Biochemist: The target is the TFIIS N-terminal domain of probable mediator of RNA polymerase II transcription subunit 26a, from Arabidopsis thaliana.

Target: DEVMRIRDILSNKDDEKDSVLLESLRKLESMSMSVDILKDTEIGKAVNGLRRHSSDKISKLAKTLFAEWKRLVDQW

Starting minibinder: SQEERDMAGLSEGQKALARRKARQVIRELLDLADRAADADTRREKRAVRRDLRRAKRRRDRVVGRYQIPRQYIELFDYLIDLIRENL

This is the structural model for those sequences.
């Protein structure tokens, strides 16, 4: 639910302010994630779309989140 | 659980082997997802596409040879889609 709200914000990246995208990524980083949530919400695709964002802060945080989630999947 | 139903009839050793094979596919797909996200050139993207075809053949062999729980199959498909979005 909160994850899905964030997914919708991140998927709307072209229309959202960088500050909103960054805040959303930070919030996502603080949340407890599971493989089921990643798979079912498709939040990983939304985050992955930000890895090439022009803002360094956004792109780096997106990469960090993806790396954390890779570890979750690897340990599953 | 659904995993128990998906693996009905297997010994504990057979379950462990199936999970191990499924995890090997997942690790390969995760590596490709990173490479796809970081690919900047047409040469890099072609290499990822080639390796993805190879990974999909491995996925097919693993699914055909072992009794793989559907949760793993769903994750395979999710990761393949993620890789393609970057290519």
């Amino acid at each position: 639910d909160e994850v899905m709200r964030i997914r919708d914000i991140l998927s709307n990246k072209d229309d959202e302010k960088d500050s909103v995208l960054l805040e959303s990524l930070r919030k996502l980083e603080s949340m407890s994630m599971s493989v089921d949530i990643l798979k079912d919400t498709e939040i990983g695709k939304a985050v992955n779309g930000l890895r090439r964002h022009s803002s360094d802060k956004i792109s780096k945080l997106a990469k960090t989140l993806f790396a954390e989630w890779k570890r979750l999947v690897d340990q599953w | 659980s659904q995993e128990e139903r998906d693996m009905a009839g297997l010994s504990e050793g057979q379950k462990a082997l199936a999970r191990r094979k499924a995890r090997q596919v997942i690790r390969e797909l995760l590596d490709l997802a990173d490479r796809a996200a970081d690919a900047d050139t047409r040469r890099e993207k072609r290499a990822v596409r080639r390796d993805l075809r190879r990974a999909k053949r491995r996925r097919d062999r693993v699914v055909g040879r072992y009794q793989i729980p559907r949760q793993y199959i769903e994750l395979f498909d999710y990761l393949i889609d993620l890789i393609r979005e970057n290519l």

Structural biologist: All structures and binding outcomes here are computed predictions, not measurements.

Biochemist: Binder Tyr78 lies against target Glu42 and Lys45 and hydrogen-bonds to the Gly44 and Lys45 backbone. Is p.Tyr78Gln expected to enhance or reduce affinity?

Structural biologist: It is expected to reduce it, so the start remains the current lead. No reliable bound arrangement emerges. Glutamine can hydrogen-bond, but probably cannot replace the ring's reach and broad surface.

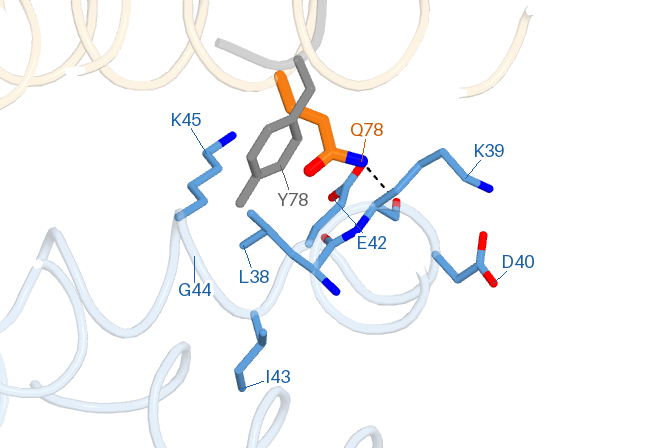
The p.Tyr78Gln change, old side chain gray and new orange, with target residues including Glu42, Gly44 and Lys45 in blue. Dashes in these pictures mark polar contacts in a single prediction; the description keeps to bonds found in a majority of the models.

Biochemist: Binder Asp81 only grazes target Lys45. In your view, is p.Asp81Gly a gain or a loss for binding?

Structural biologist: A predicted loss. Gly81 has no lasting contact, and binder Glu85 and Asp40 lose their salt bridges to target Lys45 and Arg52. Flexible glycine may unsettle this stretch of helix 4.

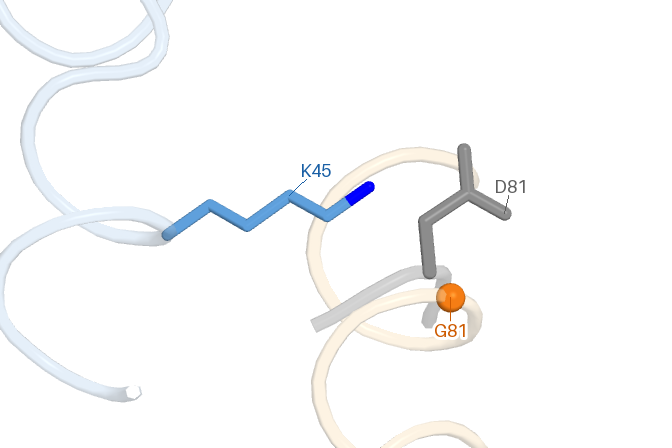
The p.Asp81Gly change beside target Lys45.

Biochemist: One helical turn along, binder Glu85 forms a salt bridge with target Lys45. After p.Glu85Gln, is binding more or less avid?

Structural biologist: More avid, by prediction, and this becomes the current lead. Gln85 rests against target Lys45 and Asn48, hydrogen-bonding to the former's backbone and to the latter. An amide both donates and accepts hydrogen bonds, which may suit this spot better than a charge.

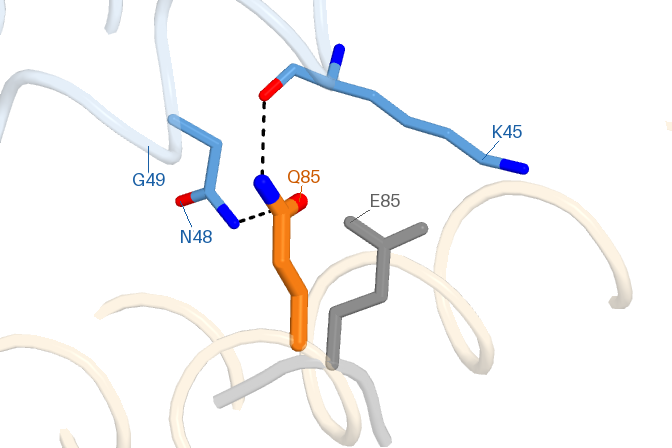
The p.Glu85Gln change with target Lys45, Asn48 and Gly49.

Biochemist: With Gln85 present, binder Asp81 now makes a salt bridge to target Lys45. Would p.Asp81Gly compromise the hold here?

Structural biologist: Unlikely; the predicted hold stays about the same, and Asp81 is retained. Gly81 hardly reaches target Lys45, so that bridge looks dispensable. The contacts do not explain why glycine costs something only in the earlier background.

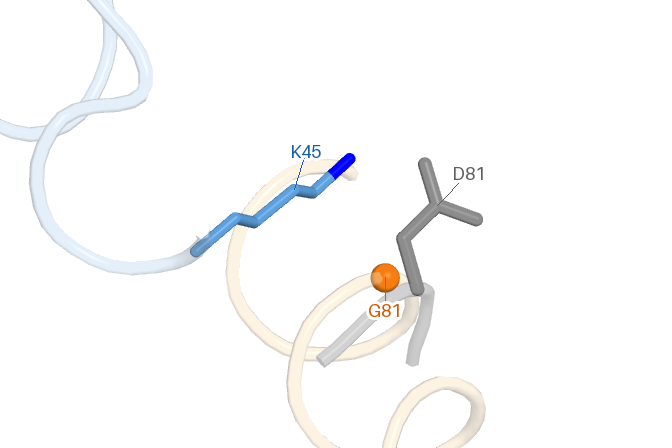
The p.Asp81Gly change and target Lys45.

Biochemist: Binder Gln71 leans on target Trp76, and binder Asn86 hydrogen-bonds to target Asn48. Would p.Gln71Leu + p.Asn86Thr be preferred over the current lead?

Structural biologist: No, the current lead is predicted to bind far better. The variant cannot be placed on the target with confidence. Losing either amide from helix 4 could matter, but their effects cannot be separated.

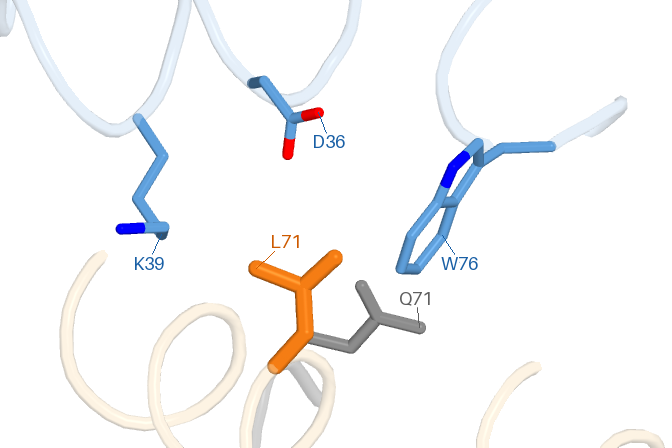
The p.Gln71Leu change with target Asp36, Lys39 and Trp76.

Biochemist: On helix 2, binder Ala37 hydrogen-bonds through its backbone to target Arg52. Should p.Ala37Asp raise or lower affinity?

Structural biologist: It is expected to lower it. Asp37 forms salt bridges with target Arg51 and Lys70, but binder Asp34 loses its bridge to Arg51, and binder Leu30 and Ala33 lose contact with target Lys70 and Phe66. The short acid may reach its partners at its neighbours' expense.

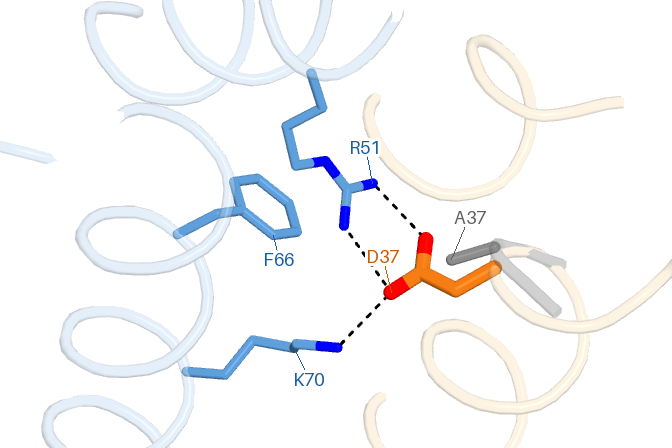
The p.Ala37Asp change, with the old binder overlaid on the new pose, near target Arg51, Phe66 and Lys70.

Biochemist: Binder Leu30 nestles against target Lys70 and Val73. Would you call p.Leu30Glu a gain or a loss?

Structural biologist: A large predicted loss, leaving no dependable model of the complex. Despite the nearby lysine, this patch probably needs a nonpolar partner, and burying a carboxylate there would be costly.

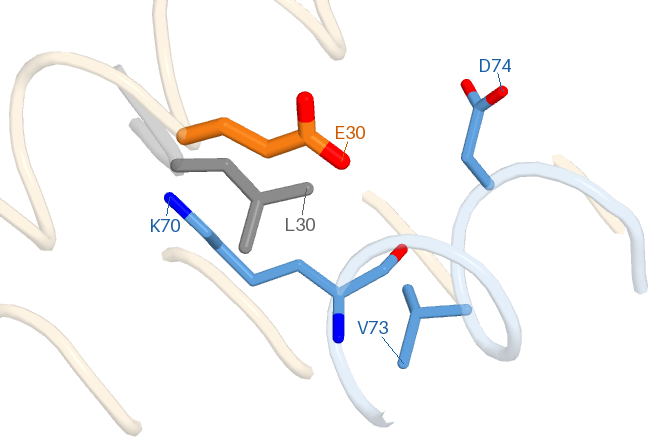
The p.Leu30Glu change with target Lys70, Val73 and Asp74.

Biochemist: Binder Arg23 hydrogen-bonds to the backbone of target Trp76. After p.Arg23Lys, does the binder hold more or less avidly?

Structural biologist: Apparently neither; predicted binding looks unchanged, and Arg23 stays. Lys23 merely brushes target Trp76, suggesting that the hydrogen bond contributes little.

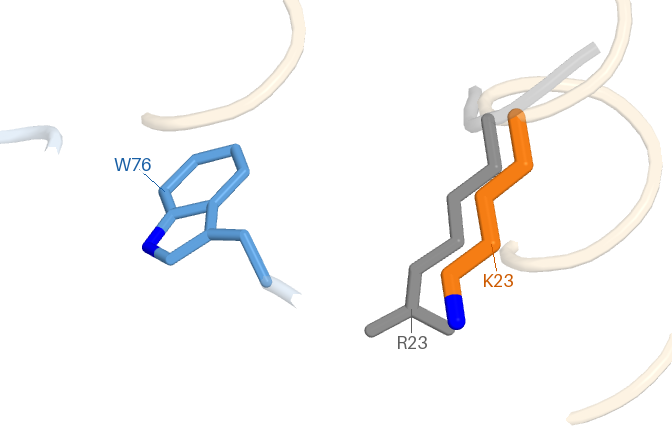
The p.Arg23Lys change beside target Trp76.

Biochemist: Binder Ala33 touches target Phe66, while binder Ala37 has its backbone bond to target Arg52. Would p.Ala33Leu + p.Ala37Glu compromise the hold?

Structural biologist: Unlikely; the hold is predicted to tighten, and both changes join Gln85 in the current lead. Leu33 covers target Phe66 and Lys70. Glu37 lies against target Arg51 and Phe66 and forms salt bridges with Arg51 and Lys70. Aspartate makes those bridges too, so charge alone seems insufficient. Glutamate's extra reach, leucine's larger surface, or both may be responsible.

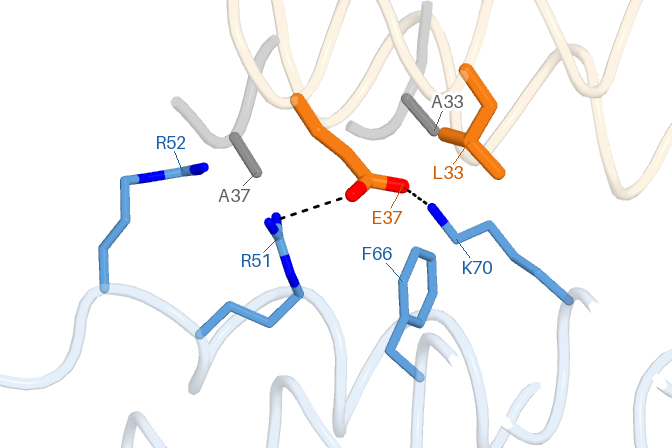
The p.Ala33Leu + p.Ala37Glu changes with target Arg51, Arg52, Phe66 and Lys70.

Biochemist: Binder Ile26 contacts target Trp76, and binder Leu79 contacts target Val73. Would p.Ile26Leu + p.Leu79Met engage the target better than the current lead?

Structural biologist: No, the current lead has the better predicted binding. Leu26 still meets target Trp76, but Met79 only skims Val73. Shape probably matters as well as hydrophobicity, though neither change can be blamed alone.

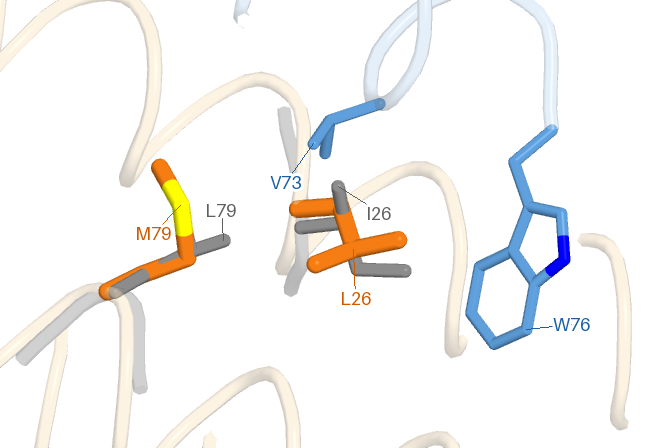
The p.Ile26Leu + p.Leu79Met changes with target Val73 and Trp76.

Biochemist: Binder Val62, on helix 3, has no consistent target contact, while binder Gln71 rests on target Trp76. Is p.Val62Ile + p.Gln71Arg expected to enhance or reduce affinity?

Structural biologist: Neither is expected, so the pair is not carried forward. Ile62 also lacks a lasting contact. Arg71 keeps touching target Trp76 and adds a salt bridge to target Asp36, perhaps too exposed to water to add much.

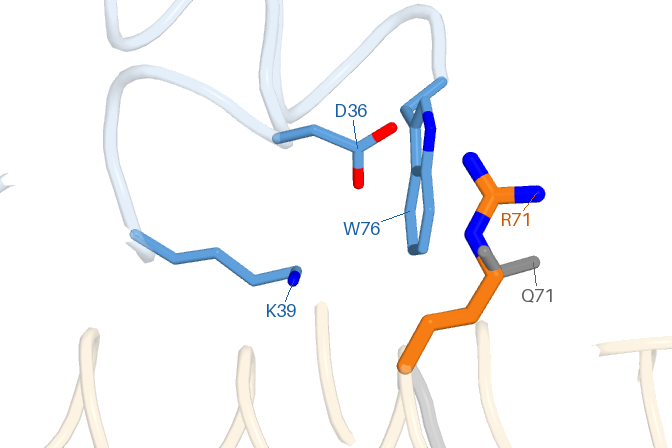
The p.Gln71Arg change with target Asp36, Lys39 and Trp76.

Biochemist: In the current lead, binder Arg27 scarcely reaches target Asp74. Is p.Arg27Asn a gain or a loss, in your view?

Structural biologist: A wash, by prediction, so Arg27 stays. Asn27 is just as marginal against target Asp74, suggesting this position carries little of the interface.

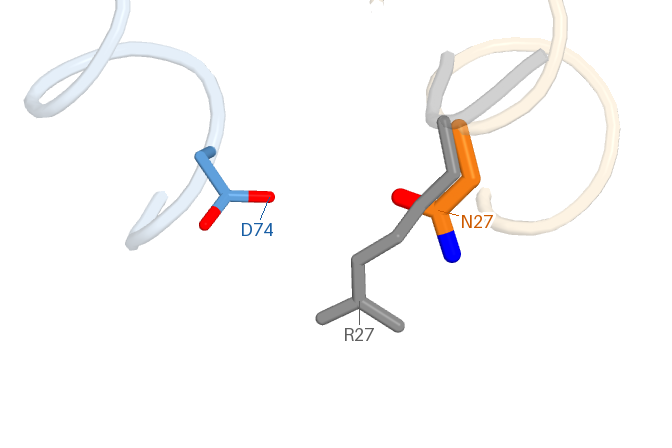
The p.Arg27Asn change beside target Asp74.

Biochemist: Binder Leu75, on helix 4, sits among target Val35, Val73 and Trp76. After p.Leu75Val, is binding more or less avid?

Structural biologist: More avid, as modelled, and Val75 enters the current lead. It keeps target Trp76 and meets Lys39 in place of Val35 and Val73. The smaller side chain may let the helix seat more comfortably, though the contacts alone do not establish why.

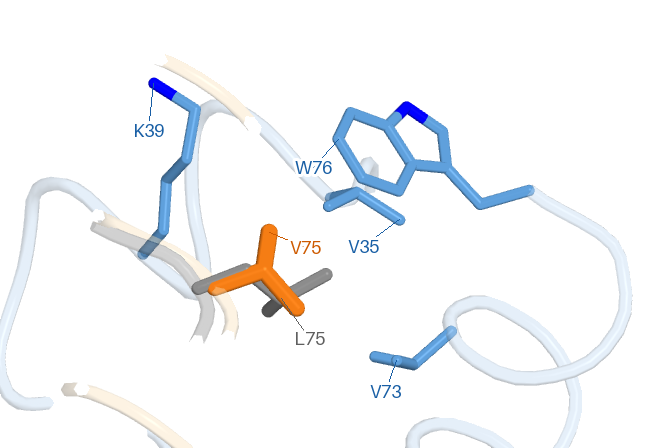
The p.Leu75Val change with target Val35, Lys39, Val73 and Trp76.

Biochemist: Binder Asp34 forms a salt bridge with target Lys70. Would p.Asp34Trp compromise the hold?

Structural biologist: Yes, the predicted hold weakens, so Asp34 stays. Trp34 lies against target Lys70 without pairing its charge, and binder Leu30 loses contact with that lysine. Bulk seems a poor substitute for the acid.

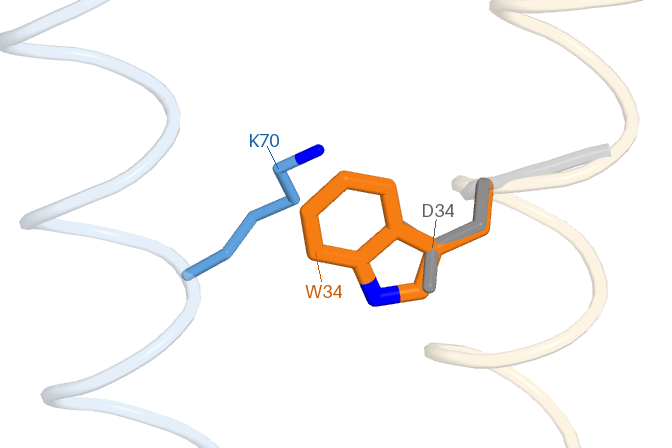
The p.Asp34Trp change beside target Lys70.

Biochemist: Which design comes out best overall?

Structural biologist: The one carrying p.Ala33Leu + p.Ala37Glu + p.Leu75Val + p.Glu85Gln. It is predicted to bind far better than the start, with a confidently modelled interface.

Its sequence: SQEERDMAGLSEGQKALARRKARQVIRELLDLLDRAEDADTRREKRAVRRDLRRAKRRRDRVVGRYQIPRQYIEVFDYLIDLIRQNL

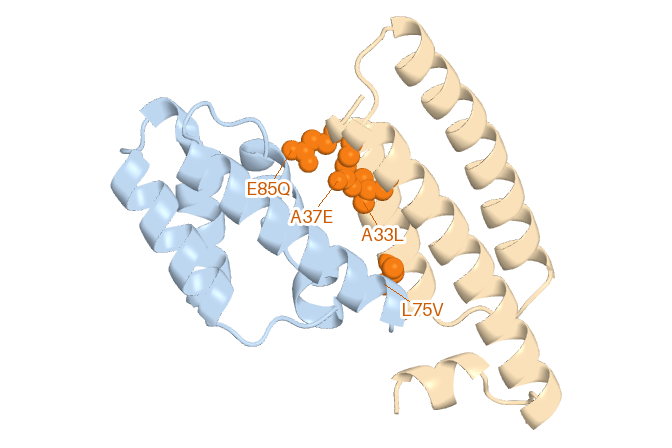
The whole final complex, target pale blue and binder pale orange, with side chains that differ from the start as orange spheres.

Biochemist: What does this target want from a binder?

Structural biologist: The predictions favor nonpolar side chains from helices 2 and 4 over target Phe66, Val73 and Trp76. On binder helix 2, that means Leu30, with Leu33 and Glu37 as a pair and an acid at 34, the acids meeting target Arg51 and Lys70. On binder helix 4, they favor compact Val75, aromatic Tyr78, and a neutral amide at 85 facing target Lys45 and Asn48. The binder pairs Ile26 with Leu79, and Gln71 with Asn86, fare better than their joint replacements, while positions 23 and 27 look more tolerant.

The predictions argue against an acid at binder position 30, tryptophan at 34, aspartate alone at 37 and glutamine at 78. Glycine at 81 is neutral at best. Extra salt bridges do not guarantee better predicted binding, particularly when nearby packing is lost.